Side-chain choices for a minibinder against a spider cyclase

The site on this cyclase from Araneoidea spiders posed a familiar chemical problem: methionines, prolines and aromatic rings lay among charged side chains and exposed backbone. A binder had to cover the nonpolar surface without leaving polar groups short of partners.

Target sequence: MDAPCHFAKGRWTVDQIPLNHLVAPAAVIDITKKAELDRDALVQIEDLQNWEMITGHTLNGTIIMIRSGWGRRWPNRESYTGTADYDPTKLHFPGMSKEAAQWLVDKRQIYGVGIDTLSVDNGVSQDFPTHRILYDKNIFGLENVANMEKLPIYGTTLYVMPMKVGKASGAPTRIMATYPKHLPFYWGK

Starting minibinder, 67 residues: RDFDFSVDPEDNLYEVTFHNWDEDGDWGLTFLDAADDDDDDNVEWETDMRYVEDDLIVRVRAVRDDN

Backbone model:
């Protein structure tokens, strides 16, 4: 887990995150088809708006969980990172656009963003604008999320359990999910 | 459906009690944290799941050695 203060000085440390932000519905934003066509794919505002229209639920009071399909690449470092090198300028993987991040903070009230990649910014990002936008508003980050393929697009409850370390900017985290097995896994695109 | 969620910060112990958990297969339970060991090799997660009457109790504890 990345606490808000990881990128935003003076924002919440891990121990300051309210317990009622750590247990919340998951809104699973599925970009697997987009990511199959473009390893640098981004969640856009339209992906977020389409989720609300299709499910009839609000993003308010949720943890956004981005499913890119990258989790299946995990056993292979080059496949997961987009490079055989240890050079961070050669990274390629999906993320969330700064426009989508700004829309979330301006128009919604979300608790966190999780992703099945190394970062909420895509691999080619140099200045990490999505991190800065989200963490400035006390929205926490979850990276390298696994088992996203098991989740329906709505109806999941997350139980985010960071190790409580005083004044920490990040912590080892256990993430538990309970989900209804019969809800839609995939909505069209 | 109904649950209680608590943390004991002194022990890094999280407890979730699910009242009338439906083991007949309508609900899944999974963990989503990756097989990433963060490079803090002193942290282990202990997970215990048990039924007490109609309740499913899940306990999650982080165990850390100071470095």

All structures and binding changes here were computed, and none was observed experimentally. Each trial made several substitutions in the parent sequence, meaning the best binder up to that point.

Trial 1. The Phe18Met + Gly28Tyr + Leu32Lys + Asp38Glu variant looked like a far worse predicted binder than the parent sequence. It had no reliable pose, so only the old contacts offered clues. The binder's loop residue Leu32 had nestled among target Val145, Leu151, Ile175 and Ala177, where burying a charged lysine would plausibly be costly. Binder Gly28 had paired with the backbone of target Tyr179, and a ring there may have crowded the pairing.

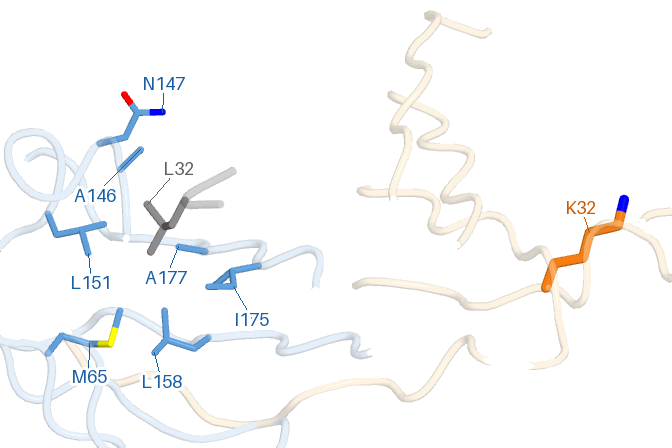
Leu32Lys laid onto the earlier pose, with the old side chain gray, the new one orange, and target residues including Leu151, Ile175 and Ala177 blue. Throughout, dashed lines are the polar contacts of just the one model drawn; some don't hold up in repeat predictions, and the text doesn't count them.

Trial 2. Upon Phe5Ala + Tyr14Arg + Phe18Trp + Ala35Val, the complex was predicted to form less readily. Phe5, in the binder's first strand, had covered target Leu19, Val23, Tyr159 and Met161, whereas alanine made no lasting contact. Binder Arg14 stopped packing against target Pro162. Trp18 kept the old contacts and added a hydrogen bond to target Tyr159, so lost nonpolar coverage at the other two positions seemed the likelier cost.

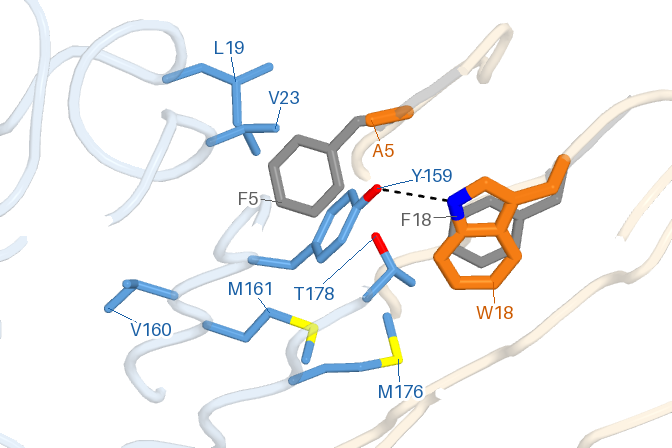
Phe18Trp and Phe5Ala with target Leu19, Val23, Tyr159, Met161, Met176 and Thr178.

Trial 3. The interaction made by the Thr30Val + Ala34Leu + Asn42Asp variant kept about the predicted strength of the parent sequence. In the binder's third strand, Val30 preserved the backbone bond to target Ala177 and the packing against Tyr179, while trading Lys150 for Asn147. The threonine hydroxyl therefore seemed dispensable. Binder Leu34 lost alanine's backbone bond to target Asn144 and only grazed Ala146. The parent sequence stayed.

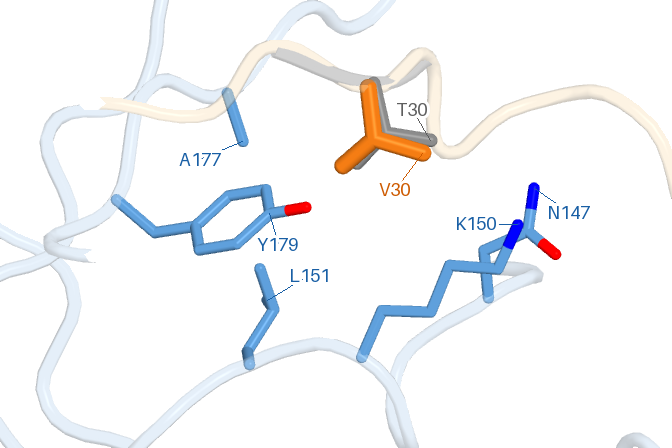
Thr30Val with target Asn147, Lys150, Ala177 and Tyr179.

Trial 4. Next came Tyr14His + Asp26Asn + Asp33Gln + Arg64Glu, and the predicted call was little change in binding. Binder Gln33 still lay against target Arg174 but gave up aspartate's salt bridge and its hydrogen bond to the Ile175 backbone. His14 retained only target Met161, while Asn26 and Glu64 kept their predecessors' contacts. The salt bridge apparently was not essential, though the variant was not carried forward.

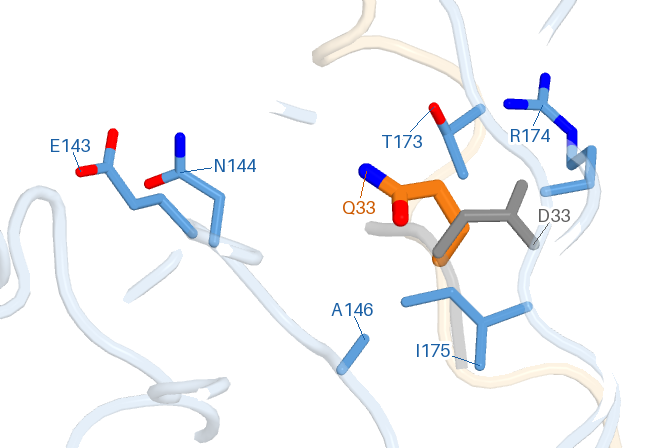
Asp33Gln with target Ala146, Arg174 and Ile175.

Trial 5. Relative to the parent sequence, Phe5Tyr + Val16Tyr + Phe18Tyr + Phe31Glu was predicted to bind far worse. No trustworthy pose emerged. Binder Phe31 had rested on target Arg174 and Met176, and although glutamate might seem a natural partner for arginine, it would replace a broad nonpolar face with a charge beside methionine. The three tyrosines also brought hydroxyls and bulk to the surface around target Tyr159. Either could have contributed.

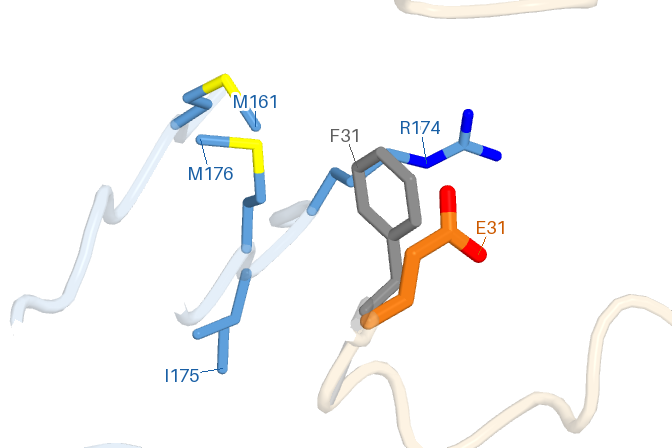
Phe31Glu with target Met161, Arg174, Ile175 and Met176.

Trial 6. The complex with the binder bearing Phe5Pro + Tyr14Trp + Ala34Gln + Ala35Phe was predicted to be about as tight as with the parent sequence. In the binder's loop, Ala35 had only brushed target Trp74, but Phe35 reached Gly71, Trp74, Tyr80 and Asn144 through Ala146. Trp14 added target Leu19, and Gln34 bonded to the Glu143 backbone. Pro5, however, kept only Tyr159 of phenylalanine's four partners. Gains and losses may have cancelled, and nothing was retained.

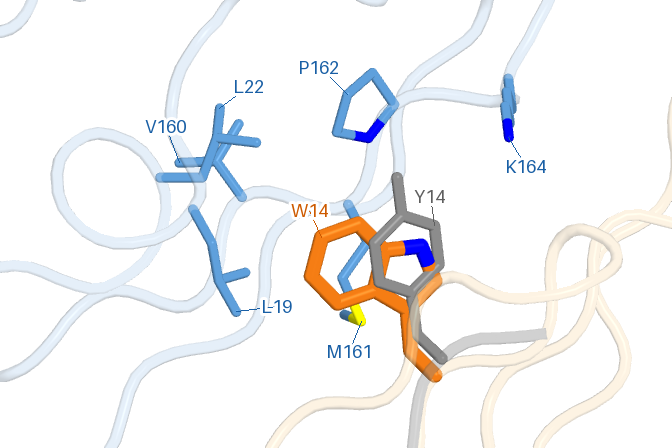
Tyr14Trp with target Leu19, Met161 and Pro162.

Trial 7. The Phe5Tyr + Asp26Asn + Leu29His + Asp33Tyr variant looked like a much poorer binder in the prediction. Binder His29 put a polar ring against target Met176 and lost leucine's contact with Thr178. Tyr33 left target Arg174 altogether, and Tyr5 exchanged packing on Met161 for a hydrogen bond to the Val160 backbone. Since trial 4 had tolerated Asn26 and the loss of the salt bridge, poorer packing was the more plausible explanation.

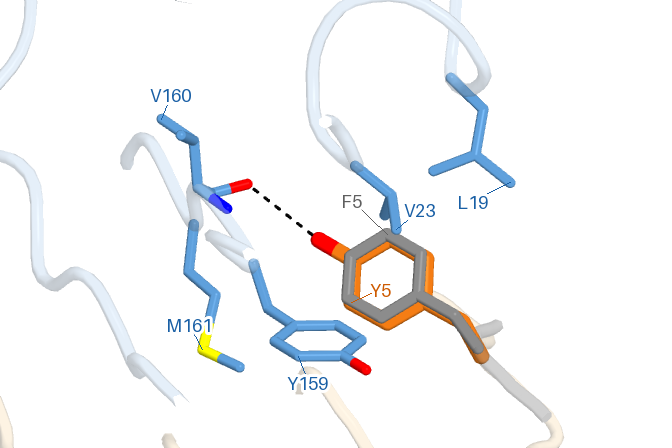
Phe5Tyr with target Leu19, Val23, Tyr159, Val160 and Met161.

Trial 8. Upon Phe31Trp + Ala35Phe + Asp40Phe, the modelled complex formed more readily. Binder Trp31 kept target Arg174 and Met176 and extended to Ile175. Phe35 again settled against target Gly71, Trp74 and Tyr80, with a backbone bond to Asn144. Phe40 found target Ala171 and Pro172, where aspartate had made no stable contact. All three rings covered additional surface, which probably explained the gain, although their shares could not be separated. This became the parent sequence.

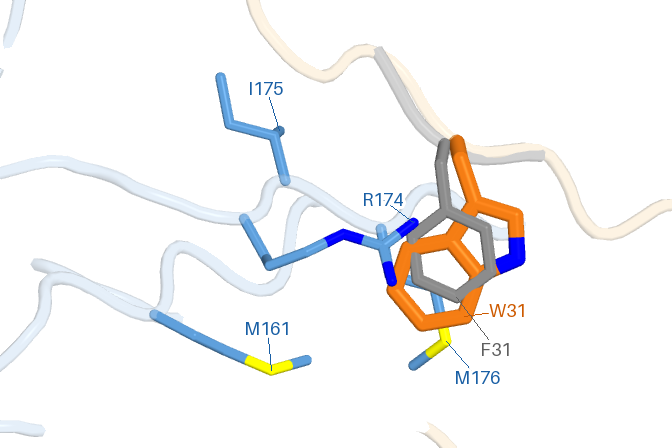
Phe31Trp with target Arg174, Ile175 and Met176.

Trial 9. The interaction made by the Tyr14Ile + Glu23Tyr + Asp36Gln variant lost predicted strength against the parent sequence. Ile14, in the binder's second strand, kept target Met161 but neither packed against Pro162 nor bonded to its backbone. Nearby, binder Asn12 lost target Lys164, and the two loop substitutions gave up only glancing contacts. His14 had shed the same Pro162 contacts in trial 4 without evident cost, so the contacts did not fully explain this result.

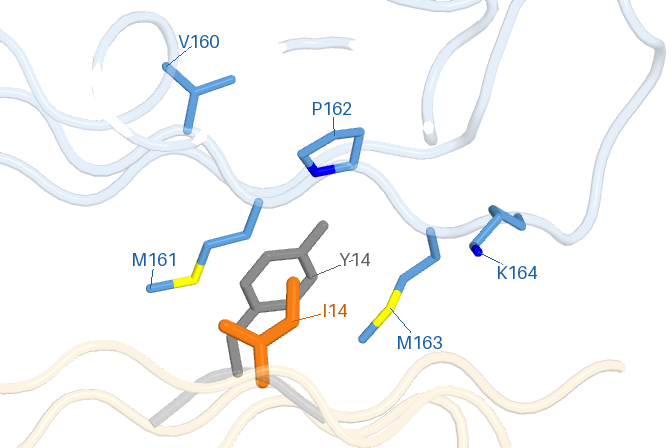
Tyr14Ile with target Met161, Pro162 and Lys164.

Trial 10. For Phe18Leu + Thr30Val + Ala34Leu + Glu53Asp, the predicted call was enhanced binding. Binder Val30 behaved as in trial 3, but Leu34 now packed against target Val145, as did its neighbor Phe35. Leu18 kept only target Thr178, and position 53 remained out of contact. Val30 and Leu34 had brought no gain earlier, so they may have needed the altered loop, or the other substitutions mattered. All four entered the parent sequence.

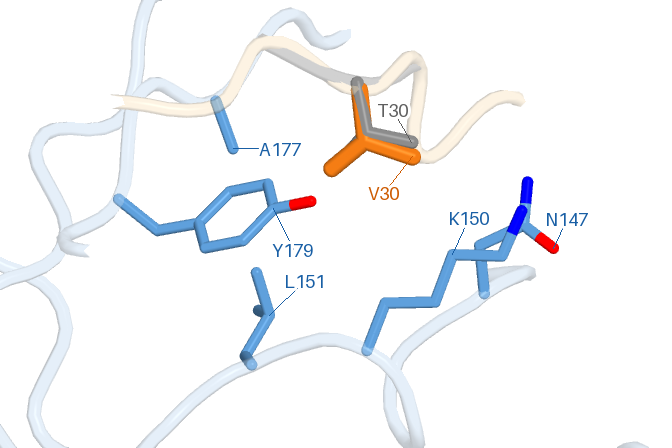
Thr30Val with target Asn147, Leu151, Ala177 and Tyr179.

Trial 11. Relative to the parent sequence, Phe35Tyr + Phe40Leu + Val58Pro + Val60Met was expected to bind far worse. It could not be placed on the target with confidence. In the binder's fifth strand, Val58 had touched target Met176, and Val60 had touched Met161 and Arg174. Proline lacks the amide hydrogen used in strand pairing and may have disrupted the binder's own sheet. The changes to the two loop phenylalanines could not be judged separately.

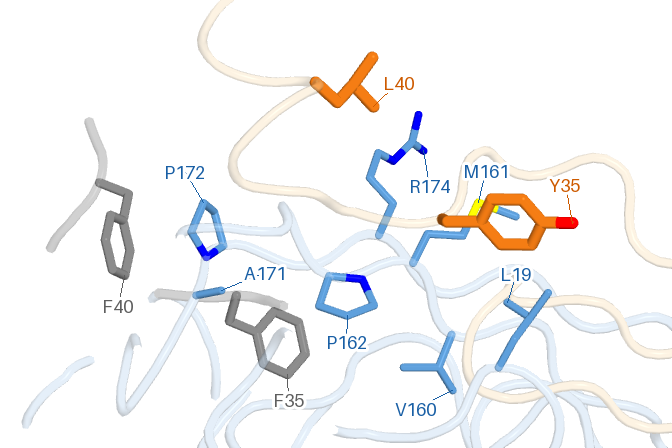
Phe35Tyr and Phe40Leu laid onto the earlier pose, with target Met161, Ala171, Pro172 and Arg174.

Trial 12. The complex with the binder bearing Phe3Val + Val7Ala + Phe35Leu + Phe40Met was predicted to be looser than with the parent sequence. Every new side chain touched less of the target. Val3 lost target Val23, Ala7 only skimmed Leu19, Leu35 lost Gly71 and Val145, and Met40 kept just Pro172. As all four remained nonpolar, size and shape seemed to matter beyond hydrophobicity alone.

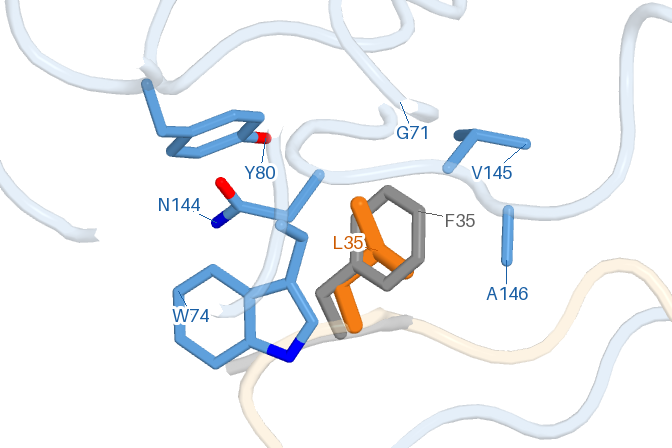
Phe35Leu with target Gly71, Trp74, Tyr80 and Val145.

Trial 13. The Trp31Tyr + Leu34Tyr + Phe35Lys + Val43Glu variant looked like a weaker predicted binder than the parent sequence. Binder Lys35 bonded to the backbone of target Gly71 but packed only against Trp74. Glu43, in the fourth strand, abandoned target Met163 and Pro172, while Tyr31 lost Ile175 and Tyr34 moved from Val145 to Arg174. The new hydrogen bonds apparently did not repay the lost nonpolar packing.

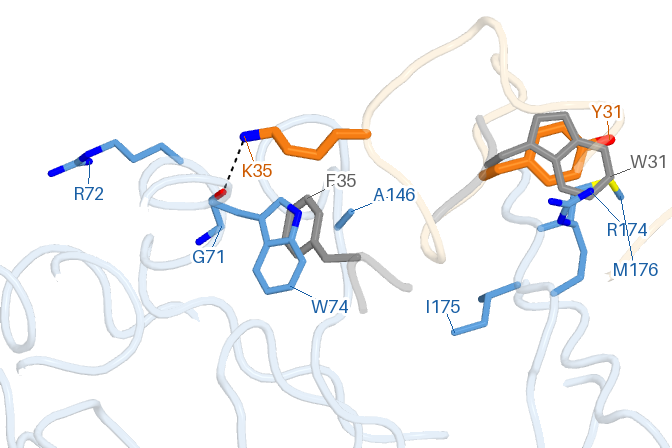
Phe35Lys and Trp31Tyr, with the old binder laid onto the new pose, beside target Gly71, Trp74, Arg174 and Ile175.

Trial 14. Upon Val16Ala + Leu29Ala + Asp33Leu, the complex was computed to form far less readily. Binder Val16 and Leu29 had both packed against target Met176 from their strands, and neither alanine reached it. Leu33 kept a backbone bond to target Ala146 but lost Arg174 and Ile175. Uncovering the methionine was a plausible cause, although, as in trial 7, positions 29 and 33 had changed together.

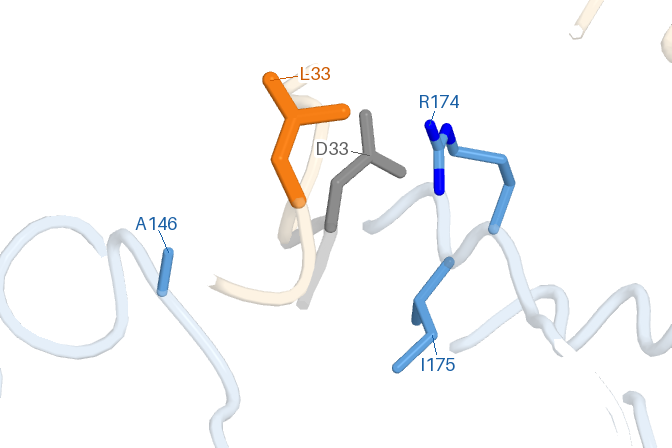
Asp33Leu with target Ala146, Arg174 and Ile175.

Trial 15. The interaction made by the Asn12Asp + Asp26Pro + Trp31Phe + Trp45Arg variant lost predicted strength against the parent sequence. Trp45, in the binder's fourth strand, had spanned target Met163, Pro172, Thr173 and Arg174. Arginine replaced that packing with a hydrogen bond to the Thr173 backbone and brought a probably repulsive positive charge near Arg174. Binder Phe31 also lost target Ile175 and Asp12 stopped packing against Lys164, while Pro26 kept the backbone bond to Lys181.

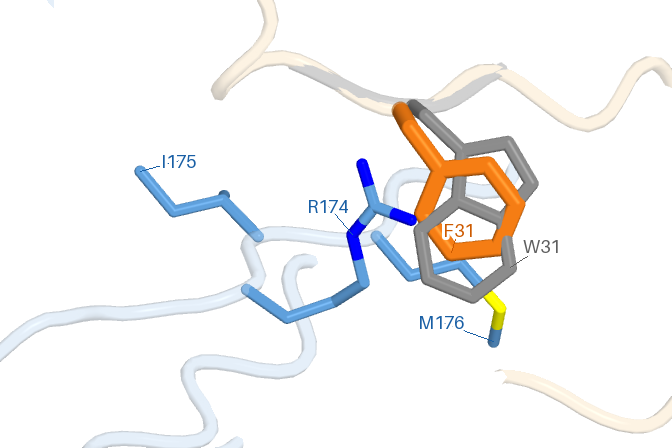
Trp31Phe with target Arg174, Ile175 and Met176.

The best design was the one from trial 10, carrying Phe18Leu + Thr30Val + Phe31Trp + Ala34Leu + Ala35Phe + Asp40Phe + Glu53Asp. It had a confidently modelled interface and was predicted to bind better than the starting design.

Final sequence: RDFDFSVDPEDNLYEVTLHNWDEDGDWGLVWLDLFDDDDFDNVEWETDMRYVDDDLIVRVRAVRDDN

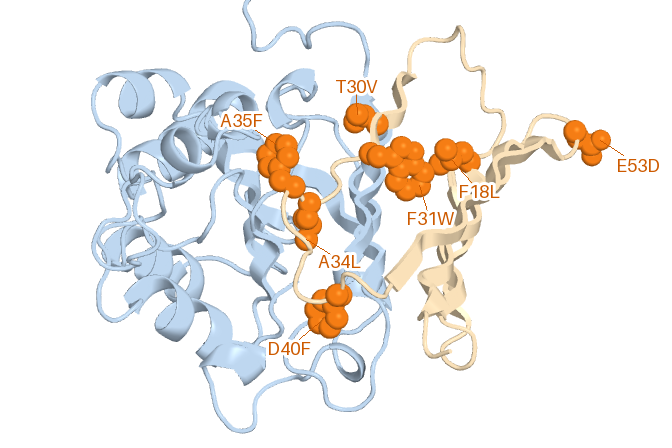
The final complex, with the target pale blue, the binder pale orange, and side chains that differ from the start as orange spheres.

Read as groups of substitutions, the predictions favored backbone pairing surrounded by well-fitted nonpolar side chains. Binder residues 26 to 35 supplied the backbone bonds, running from target Lys181 past Ala177 and Ile175 to Asn144. Along that stretch, the favored side chains were Leu29 on target Met176, Trp31 across Arg174 to Met176, Leu32 between Val145 and Leu151, and Phe35 against Trp74 and Tyr80. On the flanks, binder Phe3 and Phe5 covered target Val23 and Tyr159, Val16 added cover for Met176, and Phe40, Val43 and Trp45 gathered around Pro172. Binder positions 14, 26, 30 and 64 accepted some variation, and glutamine was tolerated in place of Asp33.

The predictions generally disfavored charges at binder positions 31, 32, 35, 43 and 45, smaller side chains over the target's nonpolar patches, and proline in the binder's fifth strand. Even around target Arg174, they favored aromatic coverage, with no added positive charge nearby.